Biochemist: The target is acyloxyacyl hydrolase from an unclassified Limnohabitans: MRVSLLANLMFLIPHSRKKKMFDSAAAIAVILGSAWFTAVPEPTAANKETVTFSYMADVHNKEWDLSLTKDKSVIDVSYQSKPTSFYGLRYGASAMLNAQGTYMFGPGVGKTIDVKGLDMTLFIYPSYSSIKGDDRLRSLSGSFNFRTTFDVMYRLNQKTKLGIGLMHISNGGYKEPNHGLEAVRLTWGYDY

The starting design is an 85-residue minibinder: MGGSHISQPMFIIIVALFMKAAKLKDQKDSGEFEKNPESKKLYKLKKKMLEEQVEDAIEELEEYDDDQSKFGIKALKLMLKIVNS

The predicted pose of the binder on its target:
């Protein structure tokens, strides 16, 4: 399990050589819409609002060594609406803060599906960043970035769930350099 | 160690494909596609479309020879195993 956790991480193309099909903000919108609207049948998601709290450890580099360092620990909170009638899309907002005082916040859209009783949620938050000190996030080329979260959560009872996930931060490839950030998440969720 | 080299579009594609694969497997295991010949045809179509999308993502990653791309290919191949299990 622990070694295979690294093998099971969703490991994406390192992109120092931009590809038009996959690297533009327009491509994000088209791919997200296509994948989410056509693939997930209605109405499987719970009809509830969700608040989450997450603790995250920075996965330092694509070496996939899970190093938990206190200096890079990150927390966030999120709000996620009930699924809307528009293909079950949810809207929301999220704020992130780390130990260095760096914060990010922004509105978002996402989707939740139920798979064998697990909640699988993907959200993307176009976000403003205020980067402090010598934070690694300074490798991003600007203060406007995309923060994407993916959580798989087990229901503890009718209102609470707990799970693990991934976070990815980058500028979406619109500006170089774009040395994003990835983290492993522990997420607690409360459904209203 | 540096920052992430993974683009947002590719990260979102891979996660979305995982969600689709996991849901399709769940639907198959629950008997959703076993009601009649039309349901079985729908399953075959959904499975074929998903496999093509996963294979297209693999081909994109095969253009690169770094370790991150190789790991992404392994993850995508795991999705194919899930759907075929």
């Amino acid at each position: 399990m622990r070694v295979s956790l690294l093998a099971n991480l969703m490991f994406l193309i390192p992109h120092s050589r931009k590809k038009k099909m996959f690297d533009s903000a327009a491509a994000i919108a088209v791919i997200l819409g296509s994948a989410w609207f056509t693939a997930v049948p209605e109405p499987t998601a719970a009809n509830k609002e969700t608040v989450t709290f997450s603790y995250m450890a920075d996965v330092h580099n694509k070496e996939w060594d899970l190093s938990l360092t206190k200096d890079k620990s990150v927390i966030d909170v999120s709000y996620q609406s009930k699924p809307t009638s528009f293909y079950g899309l949810r809207y929301g907002a999220s704020a992130m803060l780390n130990a260095q005082g760096t914060y990010m916040f922004g509105p978002g859209v996402g989707k939740t599906i139920d798979v064998k009783g697990l909640d699988m949620t993907l959200f993307i938050y176009p976000s403003y960043s205020s980067i402090k000190g010598d934070d690694r996030l300074r490798s991003l080329s600007g203060s406007f970035n995309f923060r994407t979260t993916f959580d798989v959560m087990y229901r503890l009872n009718q209102k609470t769930k707990l799970g693990i996930g991934l976070m990815h931060i980058s500028n979406g490839g619109y500006k170089e350099p774009n040395h994003g950030l990835e983290a492993v998440r522990l997420t607690w969720g409360y459904d209203y | 160690m540096g920052g992430s080299h993974i683009s947002q579009p590719m990260f979102i594609i891979i996660v979305a494909l995982f969600m689709k694969a996991a849901k399709l497997k769940d639907q198959k295991d629950s008997g959703e596609f076993e009601k009649n010949p039309e349901s079985k045809k729908l399953y075959k179509l959904k499975k074929k479309m998903l496999e093509e999308q996963v294979e297209d993502a693999i081909e994109e990653l095969e253009e690169y020879d770094d370790d991150q791309s190789k790991f992404g290919i392994k993850a995508l191949k795991l999705m194919l195993k899930i759907v075929n299990s």

Where does it sit?

Structural biologist: Its first helix lies across target strands bearing hydrophobic Met120, Leu122 and Phe150, between polar patches around His168 and Lys116. Every structure and binding effect here is computed rather than measured.

Biochemist: What do the binder mutations Asp26Pro and Leu61Ile do in the first trial?

Structural biologist: They are predicted to diminish binding sharply. Asp26, in helix 1, packs against target Val115 and hydrogen-bonds to Lys116's backbone; Leu61, in helix 2, lacks stable contacts. The variant has no reliable pose, but proline may disrupt the helix.

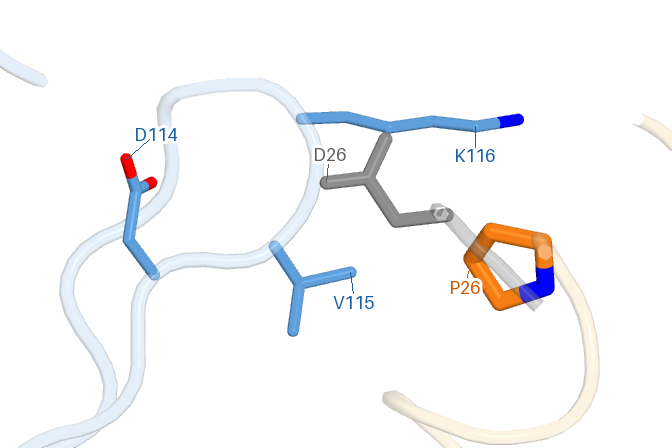
Asp26Pro near target Val115 and Lys116, with the old side chain gray, the new orange and target residues blue. The close-ups each come from a single predicted structure, whose polar contacts are dashed; the description keeps to bonds found in a majority of the models.

Biochemist: And Met10Trp with Asp67Glu?

Structural biologist: Predicted binding is greatly reduced. Neither original residue, in helices 1 and 3 respectively, consistently touches the target, and the variant's placement is uncertain, so contacts offer no explanation.

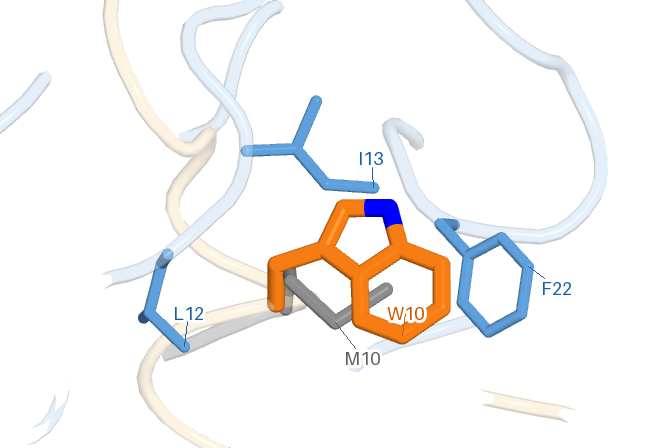
Met10Trp overlaid on the earlier pose, near target Ile13 and Phe22.

Biochemist: What about Pro9Asn?

Structural biologist: It is predicted to diminish binding severely, leaving no dependable pose. Pro9 has no firm target contact, so its rigid ring may instead shape the start of helix 1.

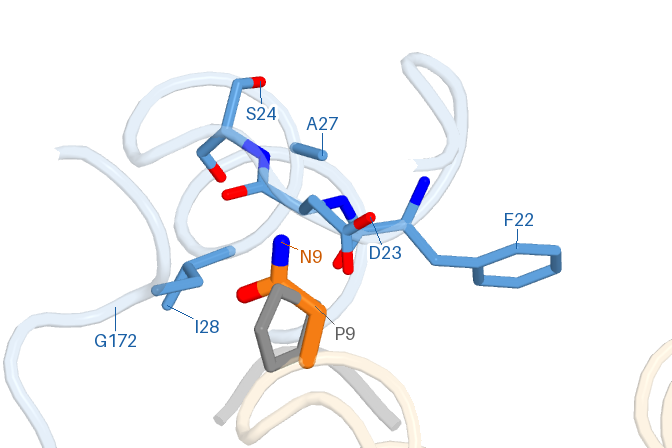
Pro9Asn on the earlier pose, near target Phe22 and Ala27.

Biochemist: And Gln8Arg, next door?

Structural biologist: Predicted binding is strongly reduced. Gln8 hydrogen-bonds to target Thr148, Ser170 and the Phe146 backbone. The new pose is uncertain, but arginine, longer and unable to accept hydrogen bonds, probably fits that network poorly.

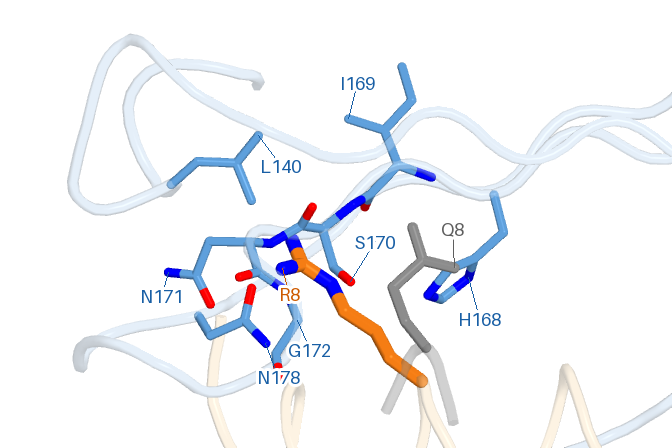
Gln8Arg on the earlier pose, beside target His168 and Ser170.

Biochemist: How do Ile6Phe and Gln68Asp fare?

Structural biologist: They are predicted to diminish binding. Ile6, in the opening loop, hydrogen-bonds through its backbone to target His168; Gln68, in helix 3, has no lasting partner. The variant cannot be placed reliably, and either mutation could be responsible.

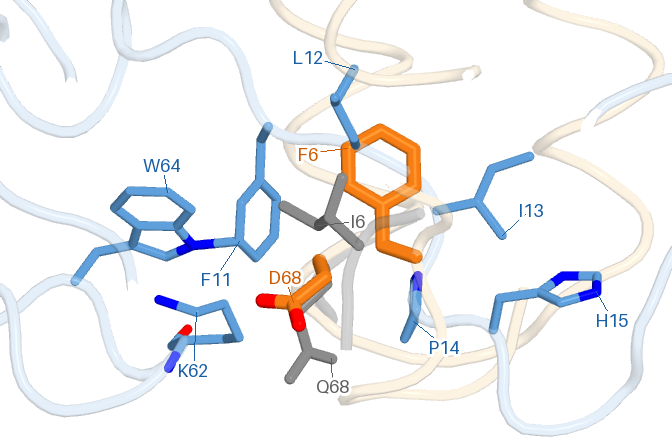
Gln68Asp and Ile6Phe on the earlier pose, with target Ile13, Lys62 and Trp64.

Biochemist: What if His5Met accompanies Pro9Asn?

Structural biologist: Predicted binding is reduced, though less than with Pro9Asn alone. His5, in the loop, only grazes target His179. Methionine may soften the loss, but the uncertain pose cannot show how.

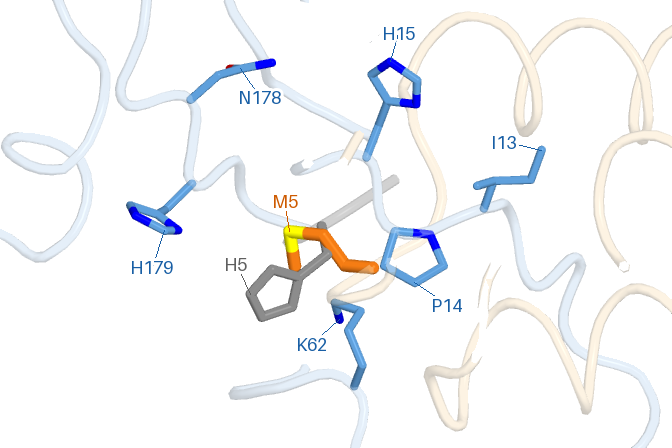
His5Met on the earlier pose, near target His15 and His179.

Biochemist: And Ile6His with Glu60Gln?

Structural biologist: Predicted binding is much reduced, with no trustworthy pose. Glu60, in helix 2, lacks regular contacts. Aromatic rings replacing Ile6 might unsettle the loop beside target His168, though neither replacement is tested alone.

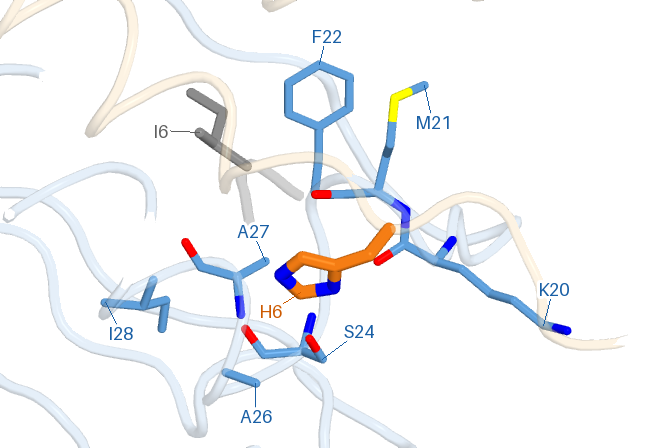
Ile6His on the earlier pose, near target Phe22 and Ala27.

Biochemist: What about His5Ser with Asp26Trp?

Structural biologist: Predicted binding is essentially unchanged, so the start remains the working design. In a shifted pose, Ser5 hydrogen-bonds to target Glu182 and Pro9 meets target Ala27. Trp26 keeps aspartate's packing, but target Lys116 loses its backbone hydrogen bond and its salt bridge to binder Asp29. Gains and losses may cancel.

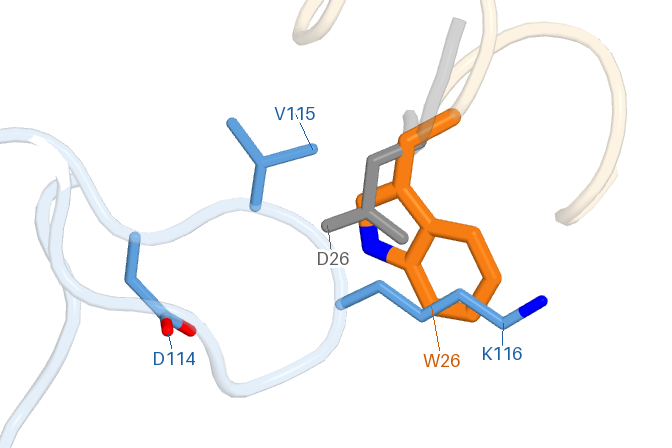
Asp26Trp beside target Asp114, Val115 and Lys116.

Biochemist: And Phe11Asn with Ile12Tyr, in helix 1?

Structural biologist: They are predicted to diminish binding heavily. Phe11 rests against target Thr148, Leu166 and His168, and Ile12 against target Ile124. The new contacts are uncertain, but asparagine sacrifices hydrophobic surface and tyrosine may crowd the strands.

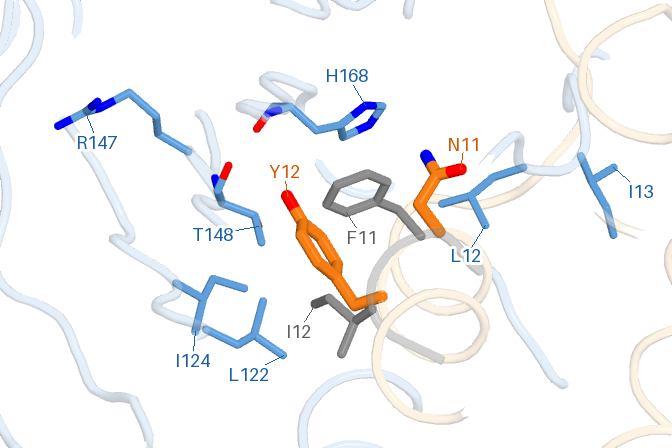
Phe11Asn and Ile12Tyr on the earlier pose, with target Ile124, Thr148 and His168.

Biochemist: How about Met1Gln with Pro9Trp?

Structural biologist: Predicted binding is reduced, without a clear pose. Terminal Met1 only brushes target Asn61. Losing Pro9 is the likelier cause, given Pro9Asn.

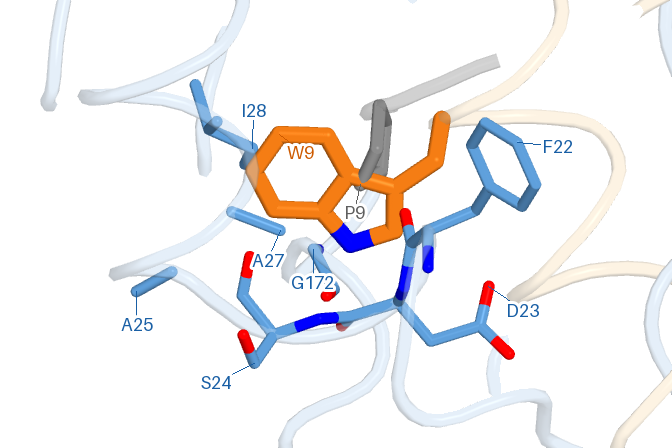
Pro9Trp on the earlier pose, near target Phe22 and Ala27.

Biochemist: And Pro9Asp with Val15Ile?

Structural biologist: Predicted binding is sharply reduced, and the pose is unresolved. Val15, in helix 1, nestles against target Leu122 and Phe150. Isoleucine might crowd them, but removing proline could suffice.

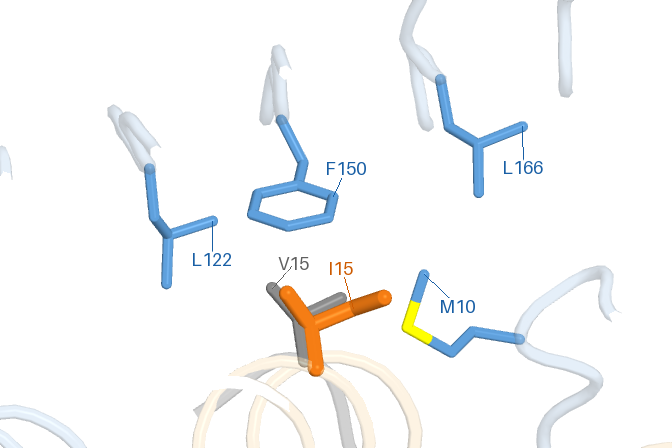
Val15Ile on the earlier pose, beside target Leu122 and Phe150.

Biochemist: What do His5Tyr and Leu61Phe do?

Structural biologist: They are predicted to boost binding, and both enter the working design. The pose shifts, and the faint contact with target His179 fades. Neither new aromatic residue holds a steady contact, leaving the gain unexplained.

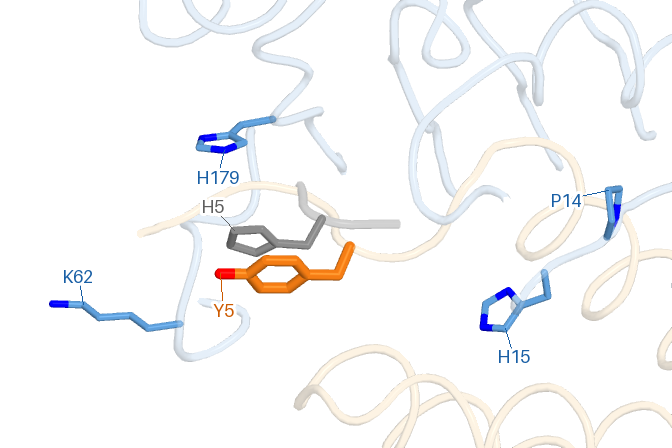
His5Tyr near target His15, Lys62 and His179.

Biochemist: And Ile13Val, in helix 1?

Structural biologist: Predicted binding is about the same, so isoleucine stays. The smaller valine trades target Met10 for Leu6, perhaps an equivalent hydrophobic contact, while binder Pro9 leaves target Ala26.

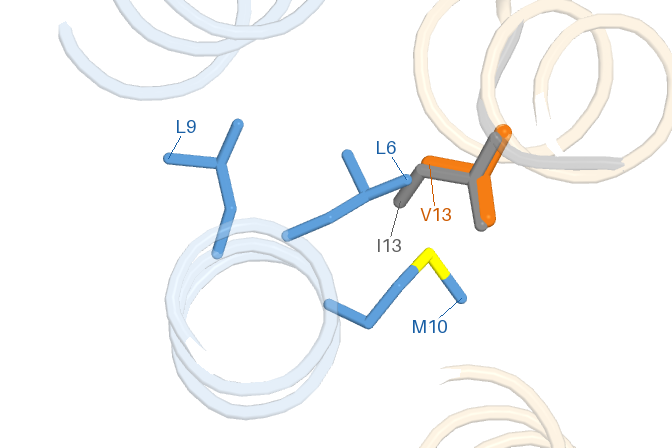
Ile13Val with target Leu6 and Met10.

Biochemist: What about Phe18Val with Asp26Ser?

Structural biologist: The pair is predicted to diminish binding. In helix 1, Phe18 covers target Met120 and Phe150, contacts valine loses. Ser26 still touches target Lys116 but gives up aspartate's salt bridge, backbone hydrogen bond and Val115 packing. The pose shifts, and both shortened side chains could contribute.

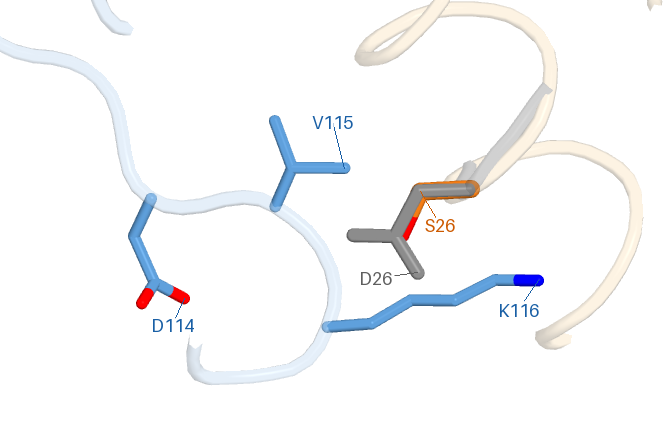
Asp26Ser beside target Val115 and Lys116.

Biochemist: And Gln53Asn, in helix 2?

Structural biologist: Predicted binding is practically unchanged, so glutamine stays. Unlike Gln53, Asn53 engages the target, hydrogen-bonding to Ser4 and touching Leu6. The shifted pose pairs binder Lys46 with target Glu42 but separates Pro9 from target Ala26. Extra contacts need not bring a net gain.

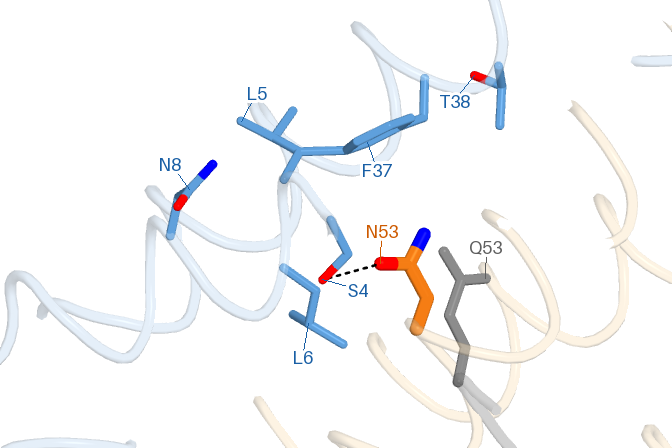
Gln53Asn near target Ser4 and Leu6.

Biochemist: How does Met10Gln fare?

Structural biologist: Predicted binding is improved, and the working design takes it. Neither side chain steadily contacts the target. Binder Ala16 gains packing against target Trp36, while Pro9 loses target Ala26. Polar glutamine may suit this position better than methionine or tryptophan, apparently indirectly.

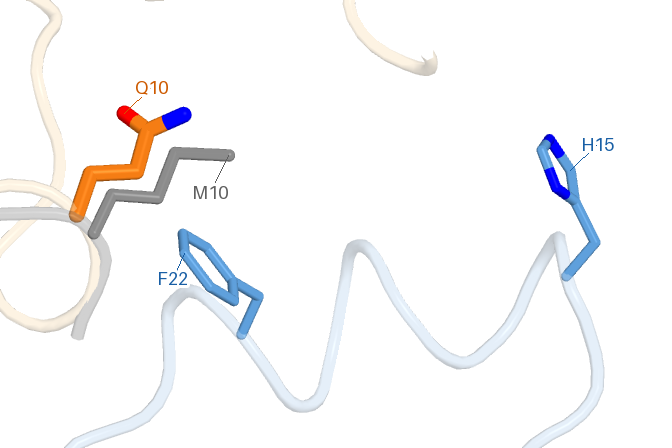
Met10Gln near target His15 and Phe22.

Biochemist: And Met1Gln with Lys46Ala?

Structural biologist: Together they are predicted to boost binding, and both are kept. Residue 1 now skims target Arg136 instead of His179, and residue 46, in helix 2, loses faint contacts with target Val40 and Glu42. As the pose shifts, binder Gln68 meets target Val59 and hydrogen-bonds to Asn61's backbone. That may outweigh losing Ile6's bond to target His168 and bringing binder Lys25 near the like-charged target Lys116.

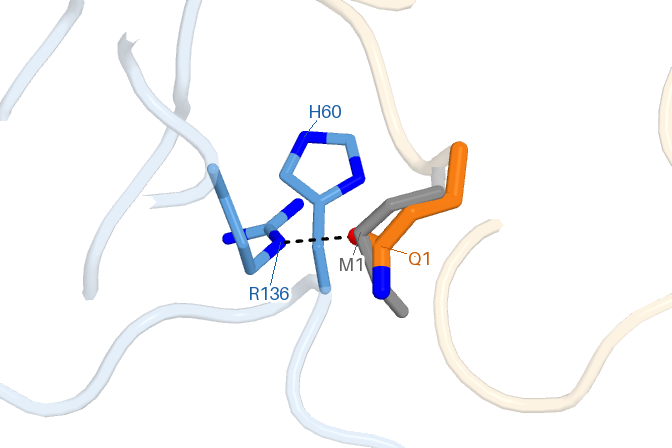
Met1Gln with target His60 and Arg136.

Biochemist: Which design is best overall?

Structural biologist: The one carrying Met1Gln, His5Tyr, Met10Gln, Lys46Ala and Leu61Phe, with a confidently modelled interface and predicted binding greatly improved over the start: QGGSYISQPQFIIIVALFMKAAKLKDQKDSGEFEKNPESKKLYKLAKKMLEEQVEDAIEEFEEYDDDQSKFGIKALKLMLKIVNS

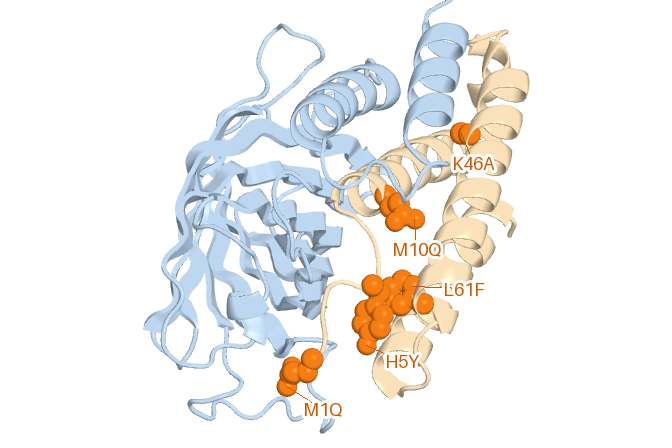
The final complex, target pale blue and binder pale orange, with mutated side chains as orange spheres.

Biochemist: What does this target want from a binder?

Structural biologist: The predictions favor a hydrophobic helix face, with aromatic Phe11 and Phe18 and aliphatic Ile12, Val15 and Met19 covering target Met120, Leu122, Ile124, Phe150 and Leu166. Polar residues secure its ends. Gln8's amide hydrogen-bonds to target Phe146 and Thr148, Lys23 pairs with target Glu42, and acidic Asp26 and Asp29 engage target Lys116. Further out, Tyr5 now meets target His60, while Gln68 and Phe71 rest on target Trp64.

They also favor proline at binder position 9 and glutamine at 10, and disfavor arginine at 8. Paired mutations suggest, less firmly, keeping Ile6 and avoiding proline at 26 or smaller side chains at 11 and 18. The predicted gains come from peripheral mutations that leave the hydrophobic face intact.